# Reshaping an antibody Fv against ribosomal protein bL17

The target was bacterial large ribosomal subunit protein bL17: MPHRVAGRKLSRTHAHRVSMLGNLAVAIIRYEKVKTTEAKAKEVRGMVDGMITLAKRGDLHARRQLVSKMPHEPIIVEKLMSELAGKYSDRTSGYTRIVKLGQRLGDSAAMVQIELV

The starting Fv, numbered sequentially along each chain, was: VH: DVQLQESGPSLVKPSQTLSLTCSVTGDSVKTSGFSWIRKFPGNRLEYMGYVVHNGKTGYNPSLKSRISITRDTSKNQYYLDLNSVTTEDTATYYCANDFGSYWGQGTLVTVSA VL: DIVLTQSPATLSVTPGNSVSLSCRASQSVSLFFHWYQQKSHESPRLLIKAANTLESGIPSRFSGSGSGTDFTLSINSVETEDFGMYFCQQSRDFPYTFGGGTKLEIK

All structures and binding outcomes here were computed, with no measured affinities behind them.

## Round 1

The swap was heavy D98Y, in CDR-H3, where the aspartate only grazed target Ser82. Set against the starting design, the variant was predicted to be a far weaker binder, and it was dropped. It could not be placed reliably on the target. Losing so faint a contact hardly explained that, though the bulky ring may have been hard to accommodate among these particular neighbours.

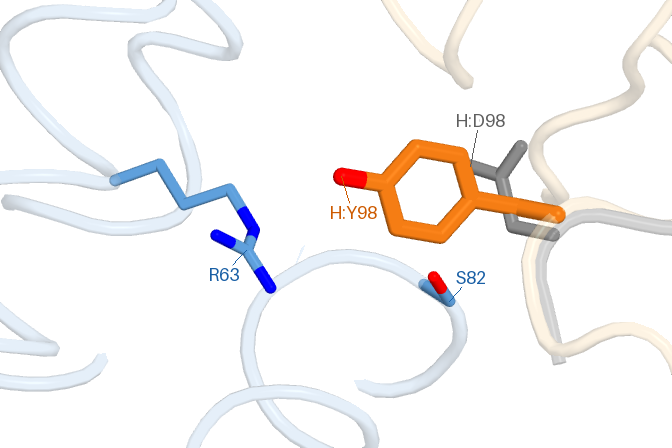
Heavy D98Y overlaid on the earlier pose, with the old side chain gray, the new one orange, and target Arg63 and Ser82 blue. Throughout, dashed lines are the polar contacts of just the one model drawn; the text counts only contacts that most of the models share.

## Round 2

Heavy D98N came with light T53I and R92E. Heavy Asp98 had brushed target Ser82, and light Thr53 in CDR-L2 had rested on target Ile75. Light Arg92 in CDR-L3 had touched target Val67 while hydrogen-bonding through its backbone to target Arg63.

In the model, these swaps left the Fv much worse at binding, and none was kept. No dependable bound structure emerged, so I could not trace the loss to any one of them.

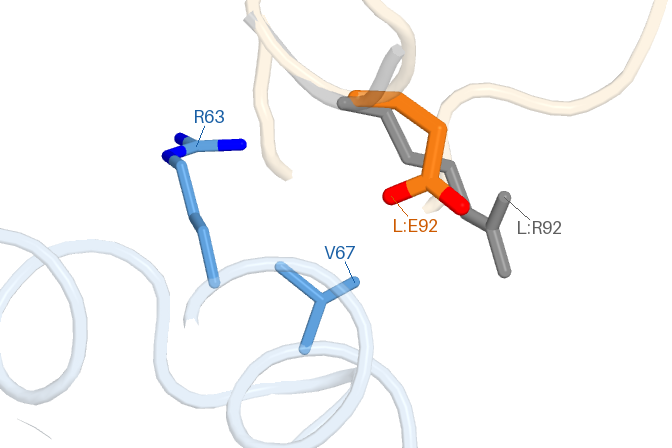
Light R92E overlaid on the earlier pose, near target Arg63 and Val67.

## Round 3

Light Y96E replaced a CDR-L3 tyrosine that lay against target Arg63 and hydrogen-bonded to it. With this swap, predicted binding weakened sharply, and the starting Fv remained the working design. The variant had no convincing placement. Although glutamate can pair with arginine, it probably could not replace the broad surface that an aromatic ring offered.

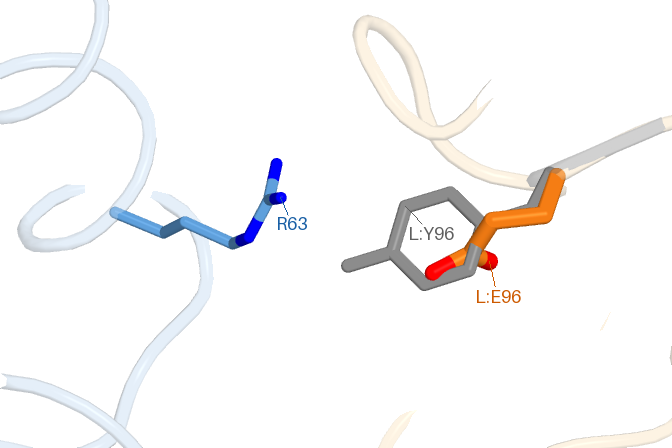
Light Y96E overlaid on the earlier pose, beside target Arg63.

## Round 4

Light R92L changed the arginine whose side chain touched target Val67 and whose backbone bonded to target Arg63. Bearing leucine, the Fv was predicted to bind more strongly, and it became the working design.

The backbone bond survived, the Val67 contact went, and neighbouring light Asp93 gained a salt bridge to target Arg64. The likely benefit was the removal of a positive charge near the target's arginines, since leucine added no packing of its own.

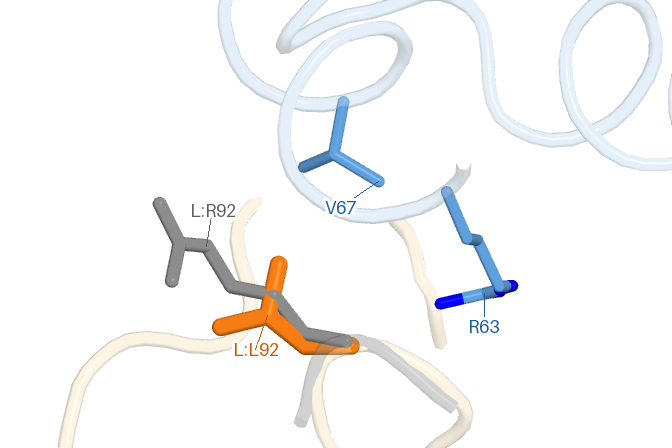
Light R92L with target Arg63 and Val67.

## Round 5

This round combined heavy T31K and D98Y with light S30N and Y96F. Heavy Thr31 in CDR-H1 had sat on target Gly86, and heavy Asp98 had skimmed target Glu78 and Ser82. Light Ser30 in CDR-L1 had hydrogen-bonded to the target's His72 and Pro71 backbone, while light Tyr96 held target Arg63.

The computed interaction was strengthened, and all four swaps were carried forward. Heavy Tyr98 now hydrogen-bonded to Arg63, while light Phe96 kept only the packing. Heavy Lys31 still met Gly86, and light Asn30 retained the bond to Pro71 but not to His72. Since D98Y alone had been so damaging, I suspected that removing the hydroxyl of light Tyr96 let the new tyrosine take over at Arg63, though no variant isolated that pairing.

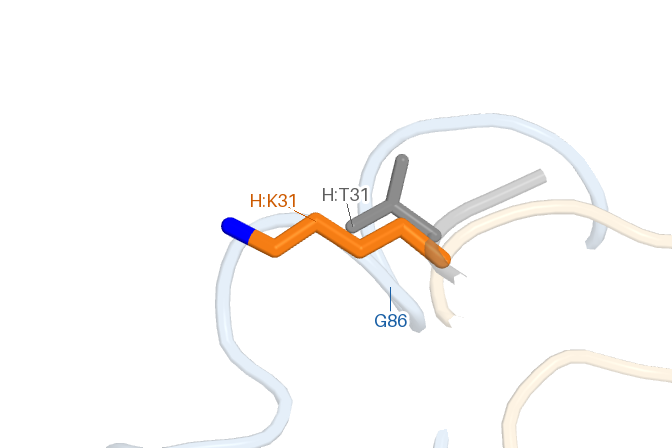
Heavy T31K with target Gly86.

## Round 6

Heavy G33A and F99G were joined by light F32Y. Heavy Gly33 had made no lasting contact, heavy Phe99 had leaned on target Glu78, and light Phe32 had nestled among target Val67, Pro71, Pro74 and Val77. Compared with the working design, this variant was a stronger predicted binder and replaced it.

Light Tyr32 kept that hydrophobic seat and added a hydrogen bond to the backbone of target Met70. Heavy Ala33 reached target Ser82, while heavy Gly99 scarcely met Glu78. Elsewhere, light Lys49 formed a salt bridge with Glu78, heavy Tyr98 reached target Met81, and heavy Lys56 touched target Gly58. Removing the heavy Phe99 ring may have let its neighbours settle closer, but the swaps' contributions could not be separated.

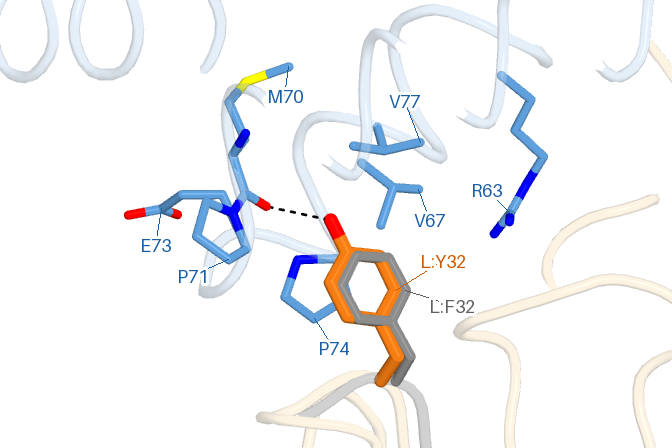
Light F32Y among target Val67, Met70, Pro71, Pro74 and Val77.

## Round 7

Light N30Y replaced an asparagine that contacted target Pro71 and His72 and hydrogen-bonded to the proline's backbone. In the model, the Fv appeared no better or worse at binding, so asparagine stayed. Tyrosine lost the hydrogen bond but still lay against both residues, and its larger surface perhaps made up the difference.

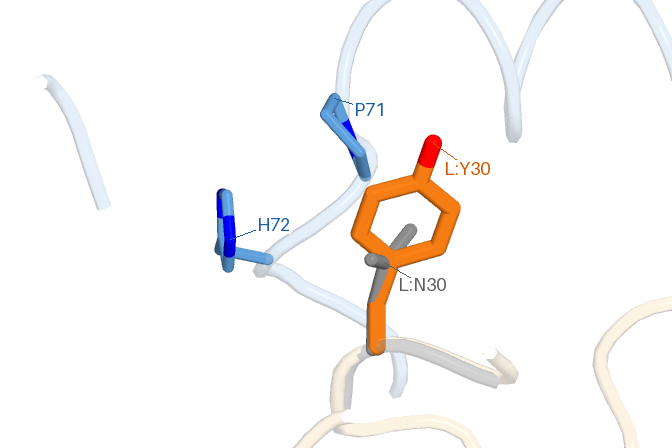
Light N30Y with target Pro71 and His72.

## Round 8

Heavy Y50L came with light L31Y, Y32F and F96N. Heavy Tyr50 in CDR-H2 had covered target Leu60, and light Leu31 had touched target His72 and Pro74. Light Tyr32 had occupied the hydrophobic patch, and light Phe96 had flanked target Arg63. With these swaps, predicted binding fell steeply, and all were discarded.

Heavy Leu50 and light Asn96 made no stable contact. Light Tyr31 and Phe32 preserved the packing, but the bond to target Met70 vanished. Heavy Tyr98 also left target Met81, and heavy Lys56 left target Gly58 and Asp59. Losing the ring beside Arg63 plausibly contributed, as in round 3.

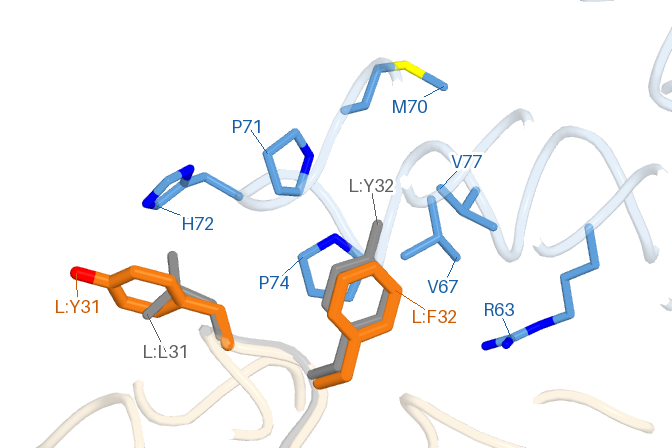
Light Y32F and L31Y near target Val67, Met70, Pro71, His72, Pro74 and Val77.

## Round 9

Light D93E lengthened the CDR-L3 acid that formed a salt bridge with target Arg64. Carrying glutamate, the Fv was expected to bind with about the same strength, and the swap was not adopted. The new side chain found no steady partner, which suggested that the bridge contributed little, as is common where water competes for the charges.

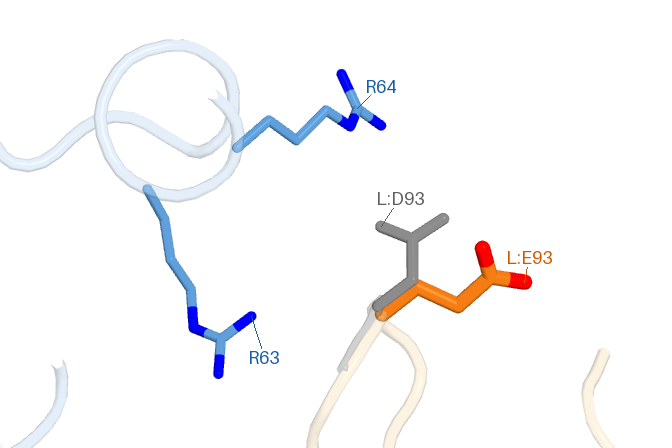
Light D93E with target Arg63 and Arg64.

## Round 10

Light L92D replaced a leucine that engaged target Arg63 only through its backbone. In this variant the modelled interaction was preserved, and the working design kept leucine. The aspartate made backbone hydrogen bonds to target Arg63 and Arg64 and a salt bridge to the latter, but light Asn30 lost its bond to target Pro71. The gains and the loss may have cancelled.

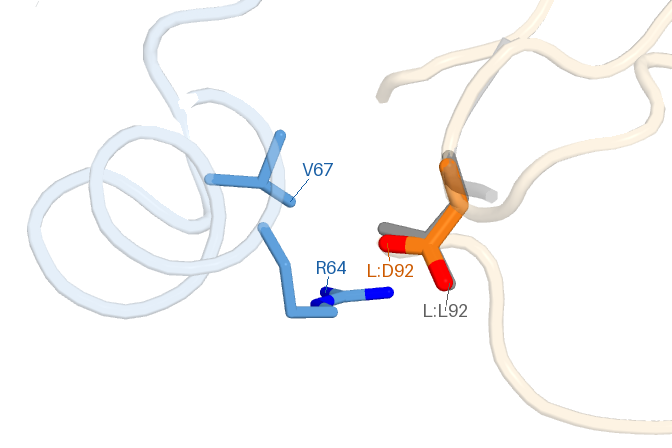
Light L92D with target Arg64 and Val67.

## Round 11

Heavy Y50D removed the ring resting on target Leu60. Set against the working design, the variant was predicted to be a roughly equivalent binder, and it was not taken forward. Aspartate made no persistent contact, and heavy Tyr98 slipped off target Glu78. The ring at heavy 50 therefore seemed dispensable, making its removal a less likely cause of the drop in round 8.

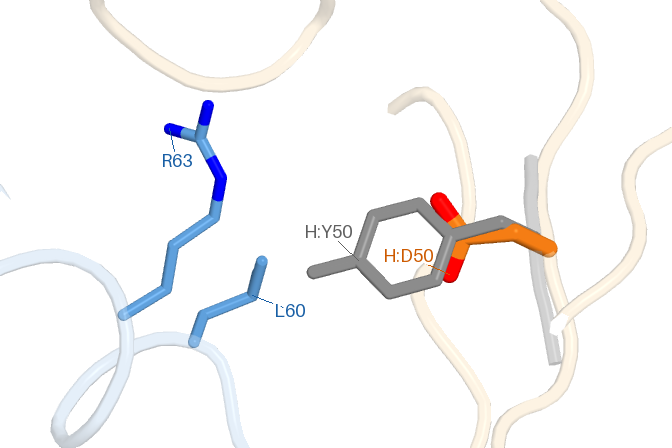
Heavy Y50D with target Leu60 and Arg63.

## Round 12

Heavy K31T and Y98D and light Y32F each restored a starting residue. Heavy Lys31 had touched target Gly86, while heavy Tyr98 had bonded to target Arg63 and lain along target Glu78, Met81 and Ser82. Light Tyr32 had covered the hydrophobic patch and bonded to target Met70. In the model, the reversions left the Fv far worse at binding, and they were rejected.

The Fv shifted on the target. Heavy Thr31 lost steady contact, heavy Asp98 lay against target Ile75, and light Phe32 retained only target Val67. Light Asn30 and Lys49 stopped packing against target Pro71 and Ile75, respectively. The tyrosines had probably helped fix the orientation, although neither was reverted alone.

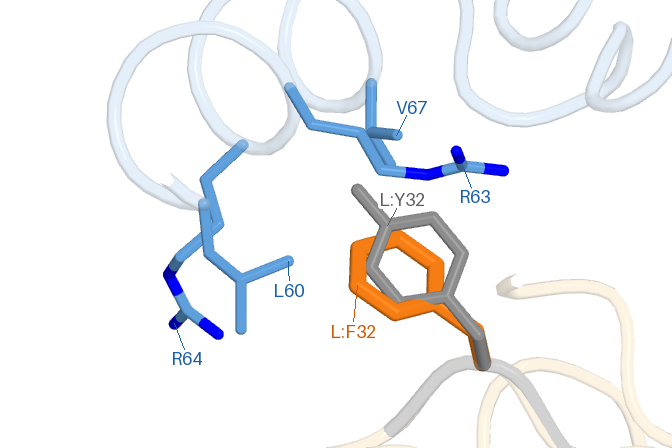
Light Y32F, with the old binder overlaid on the new pose, near target Leu60, Arg63, Arg64 and Val67.

## Round 13

Heavy S32F and A33V accompanied light L92F and F96I. Heavy Ser32 had grazed target Ser82, which heavy Ala33 met more fully. Light Leu92 had engaged target Arg63 through its backbone, and light Phe96 had done so through its ring. With these swaps, predicted binding weakened, and the working design stood.

The new heavy residues met Ser82 much as before. Light Phe92 reached target Val67 but lost the Arg63 bond, and light Ile96 hardly touched that arginine. Heavy Tyr50 gained a bond to the backbone of target Gly58, but heavy His53 and Lys56 lost their bonds to the target backbone. A looser hold both there and on Arg63 seemed the likely cause.

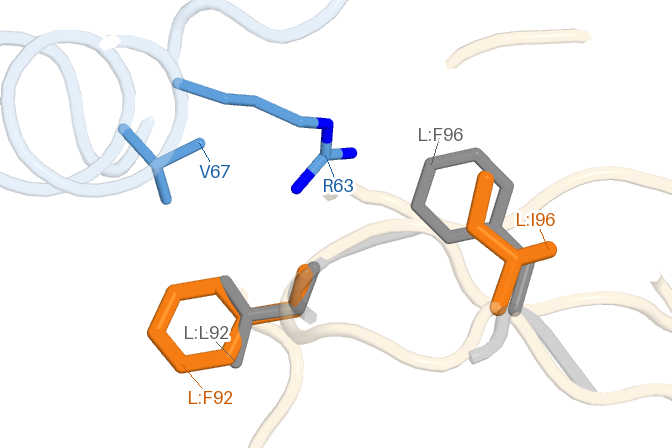
Light L92F and F96I with target Arg63 and Val67.

## Round 14

Heavy N54R was combined with light L31F and D93L. Heavy Asn54 in CDR-H2 had hydrogen-bonded to the backbone of target Lys56 and Arg57. Light Leu31 had touched target His72 and Pro74, and light Asp93 had paired with target Arg64. Bearing these swaps, the Fv was predicted to bind less strongly, and none was retained.

Heavy Arg54 bonded instead to the backbone of target Ser89 and brought its positive charge close to target Lys56. Light Phe31 kept the old contacts, while light Leu93 gave up the salt bridge. Heavy Ala33 gained a backbone bond with target Ser82, and heavy Lys56 left target Asp59. Because the bridge had seemed expendable in round 9, I suspected the arginine most, without proof.

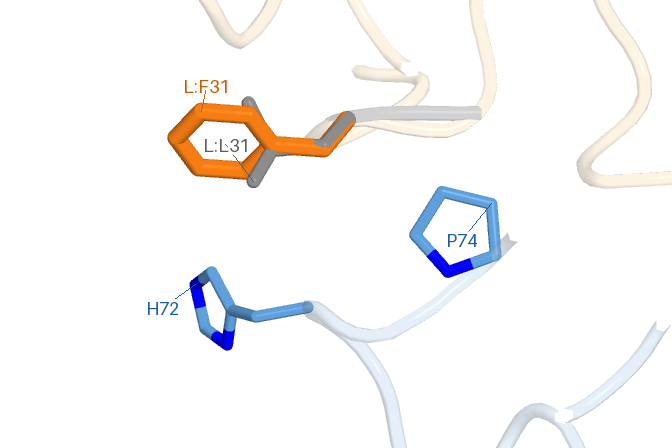
Light L31F with target His72 and Pro74.

## Round 15

Light Y32K replaced the ring that sat among target Val67, Pro71, Pro74 and Val77 and bonded to target Met70. In this variant the computed interaction was greatly weakened, so tyrosine stayed. No trustworthy complex was obtained. A flexible, charged lysine was presumably a poor match for that nonpolar surface.

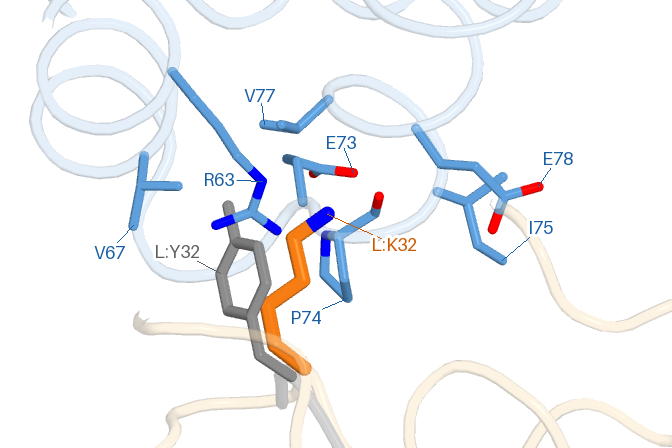
Light Y32K overlaid on the earlier pose, near target Val67, Glu73, Pro74 and Val77.

## Round 16

Heavy G99Y came with light Y32D and F94W. Heavy Gly99 had just brushed target Glu78, light Tyr32 had filled the hydrophobic patch, and light Phe94 in CDR-L3 had rested on target Leu60. Against the working design, the variant was predicted to be a much weaker binder and was set aside.

Its placement was too uncertain to read contacts from. A charge at light 32 was a likely cause, given round 15, though either larger ring could also have crowded the interface.

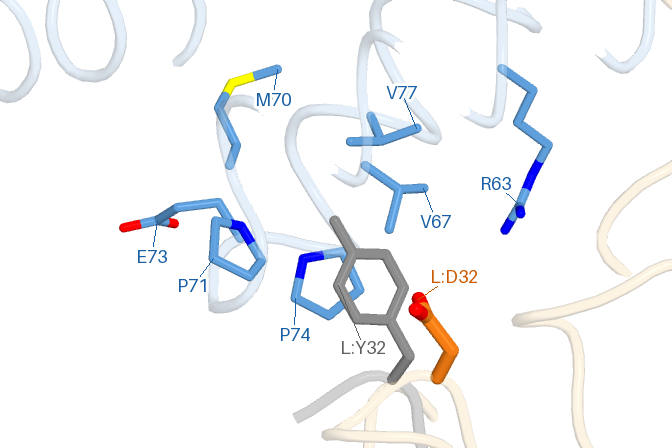
Light Y32D with target Val67, Met70, Pro71, Pro74 and Val77.

## The final design and what the target wanted

The best design came from round 6 and was predicted to bind far better than the start, with a confidently modelled interface. It carried heavy T31K, G33A, D98Y and F99G, and light S30N, F32Y, R92L and Y96F.

Its sequence was: VH: DVQLQESGPSLVKPSQTLSLTCSVTGDSVKKSAFSWIRKFPGNRLEYMGYVVHNGKTGYNPSLKSRISITRDTSKNQYYLDLNSVTTEDTATYYCANYGGSYWGQGTLVTVSA VL: DIVLTQSPATLSVTPGNSVSLSCRASQSVNLYFHWYQQKSHESPRLLIKAANTLESGIPSRFSGSGSGTDFTLSINSVETEDFGMYFCQQSLDFPFTFGGGTKLEIK

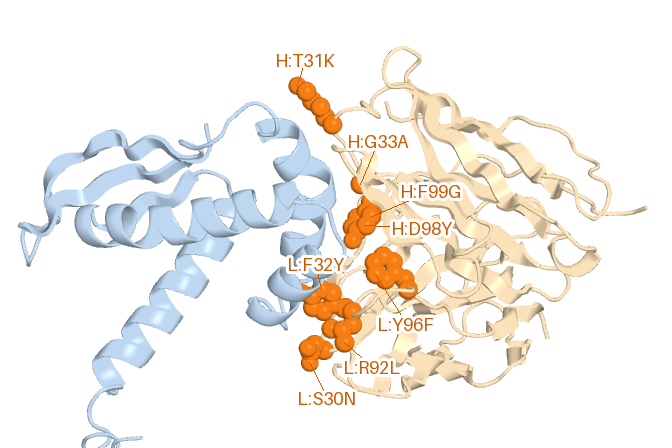
The final complex, with the target pale blue, the binder pale orange, and side chains that differ from the start as orange spheres.

The predictions favored an aromatic ring at light 32 against target Val67, Pro71, Pro74 and Val77, apparently best as a tyrosine that also reached the backbone of target Met70. Around target Arg63, they favored a ring at light 96 and backbone hydrogen bonds from light 91 and 92, with leucine or aspartate rather than arginine at 92. Heavy Tyr98 suited that site only in designs that also carried light Phe96, among other changes.

Small residues at heavy 33 and 99 accompanied the best fit along the target helix bearing Glu78 and Ser82, while polar heavy His53, Asn54 and Lys56 held the backbone of target Lys56 and Arg57. Heavy 50 and light 30 and 93 tolerated the single swaps tried. The predictions argued against a charge at light 32, loss of the ring at light 96 and, less certainly, a positive charge at heavy 54.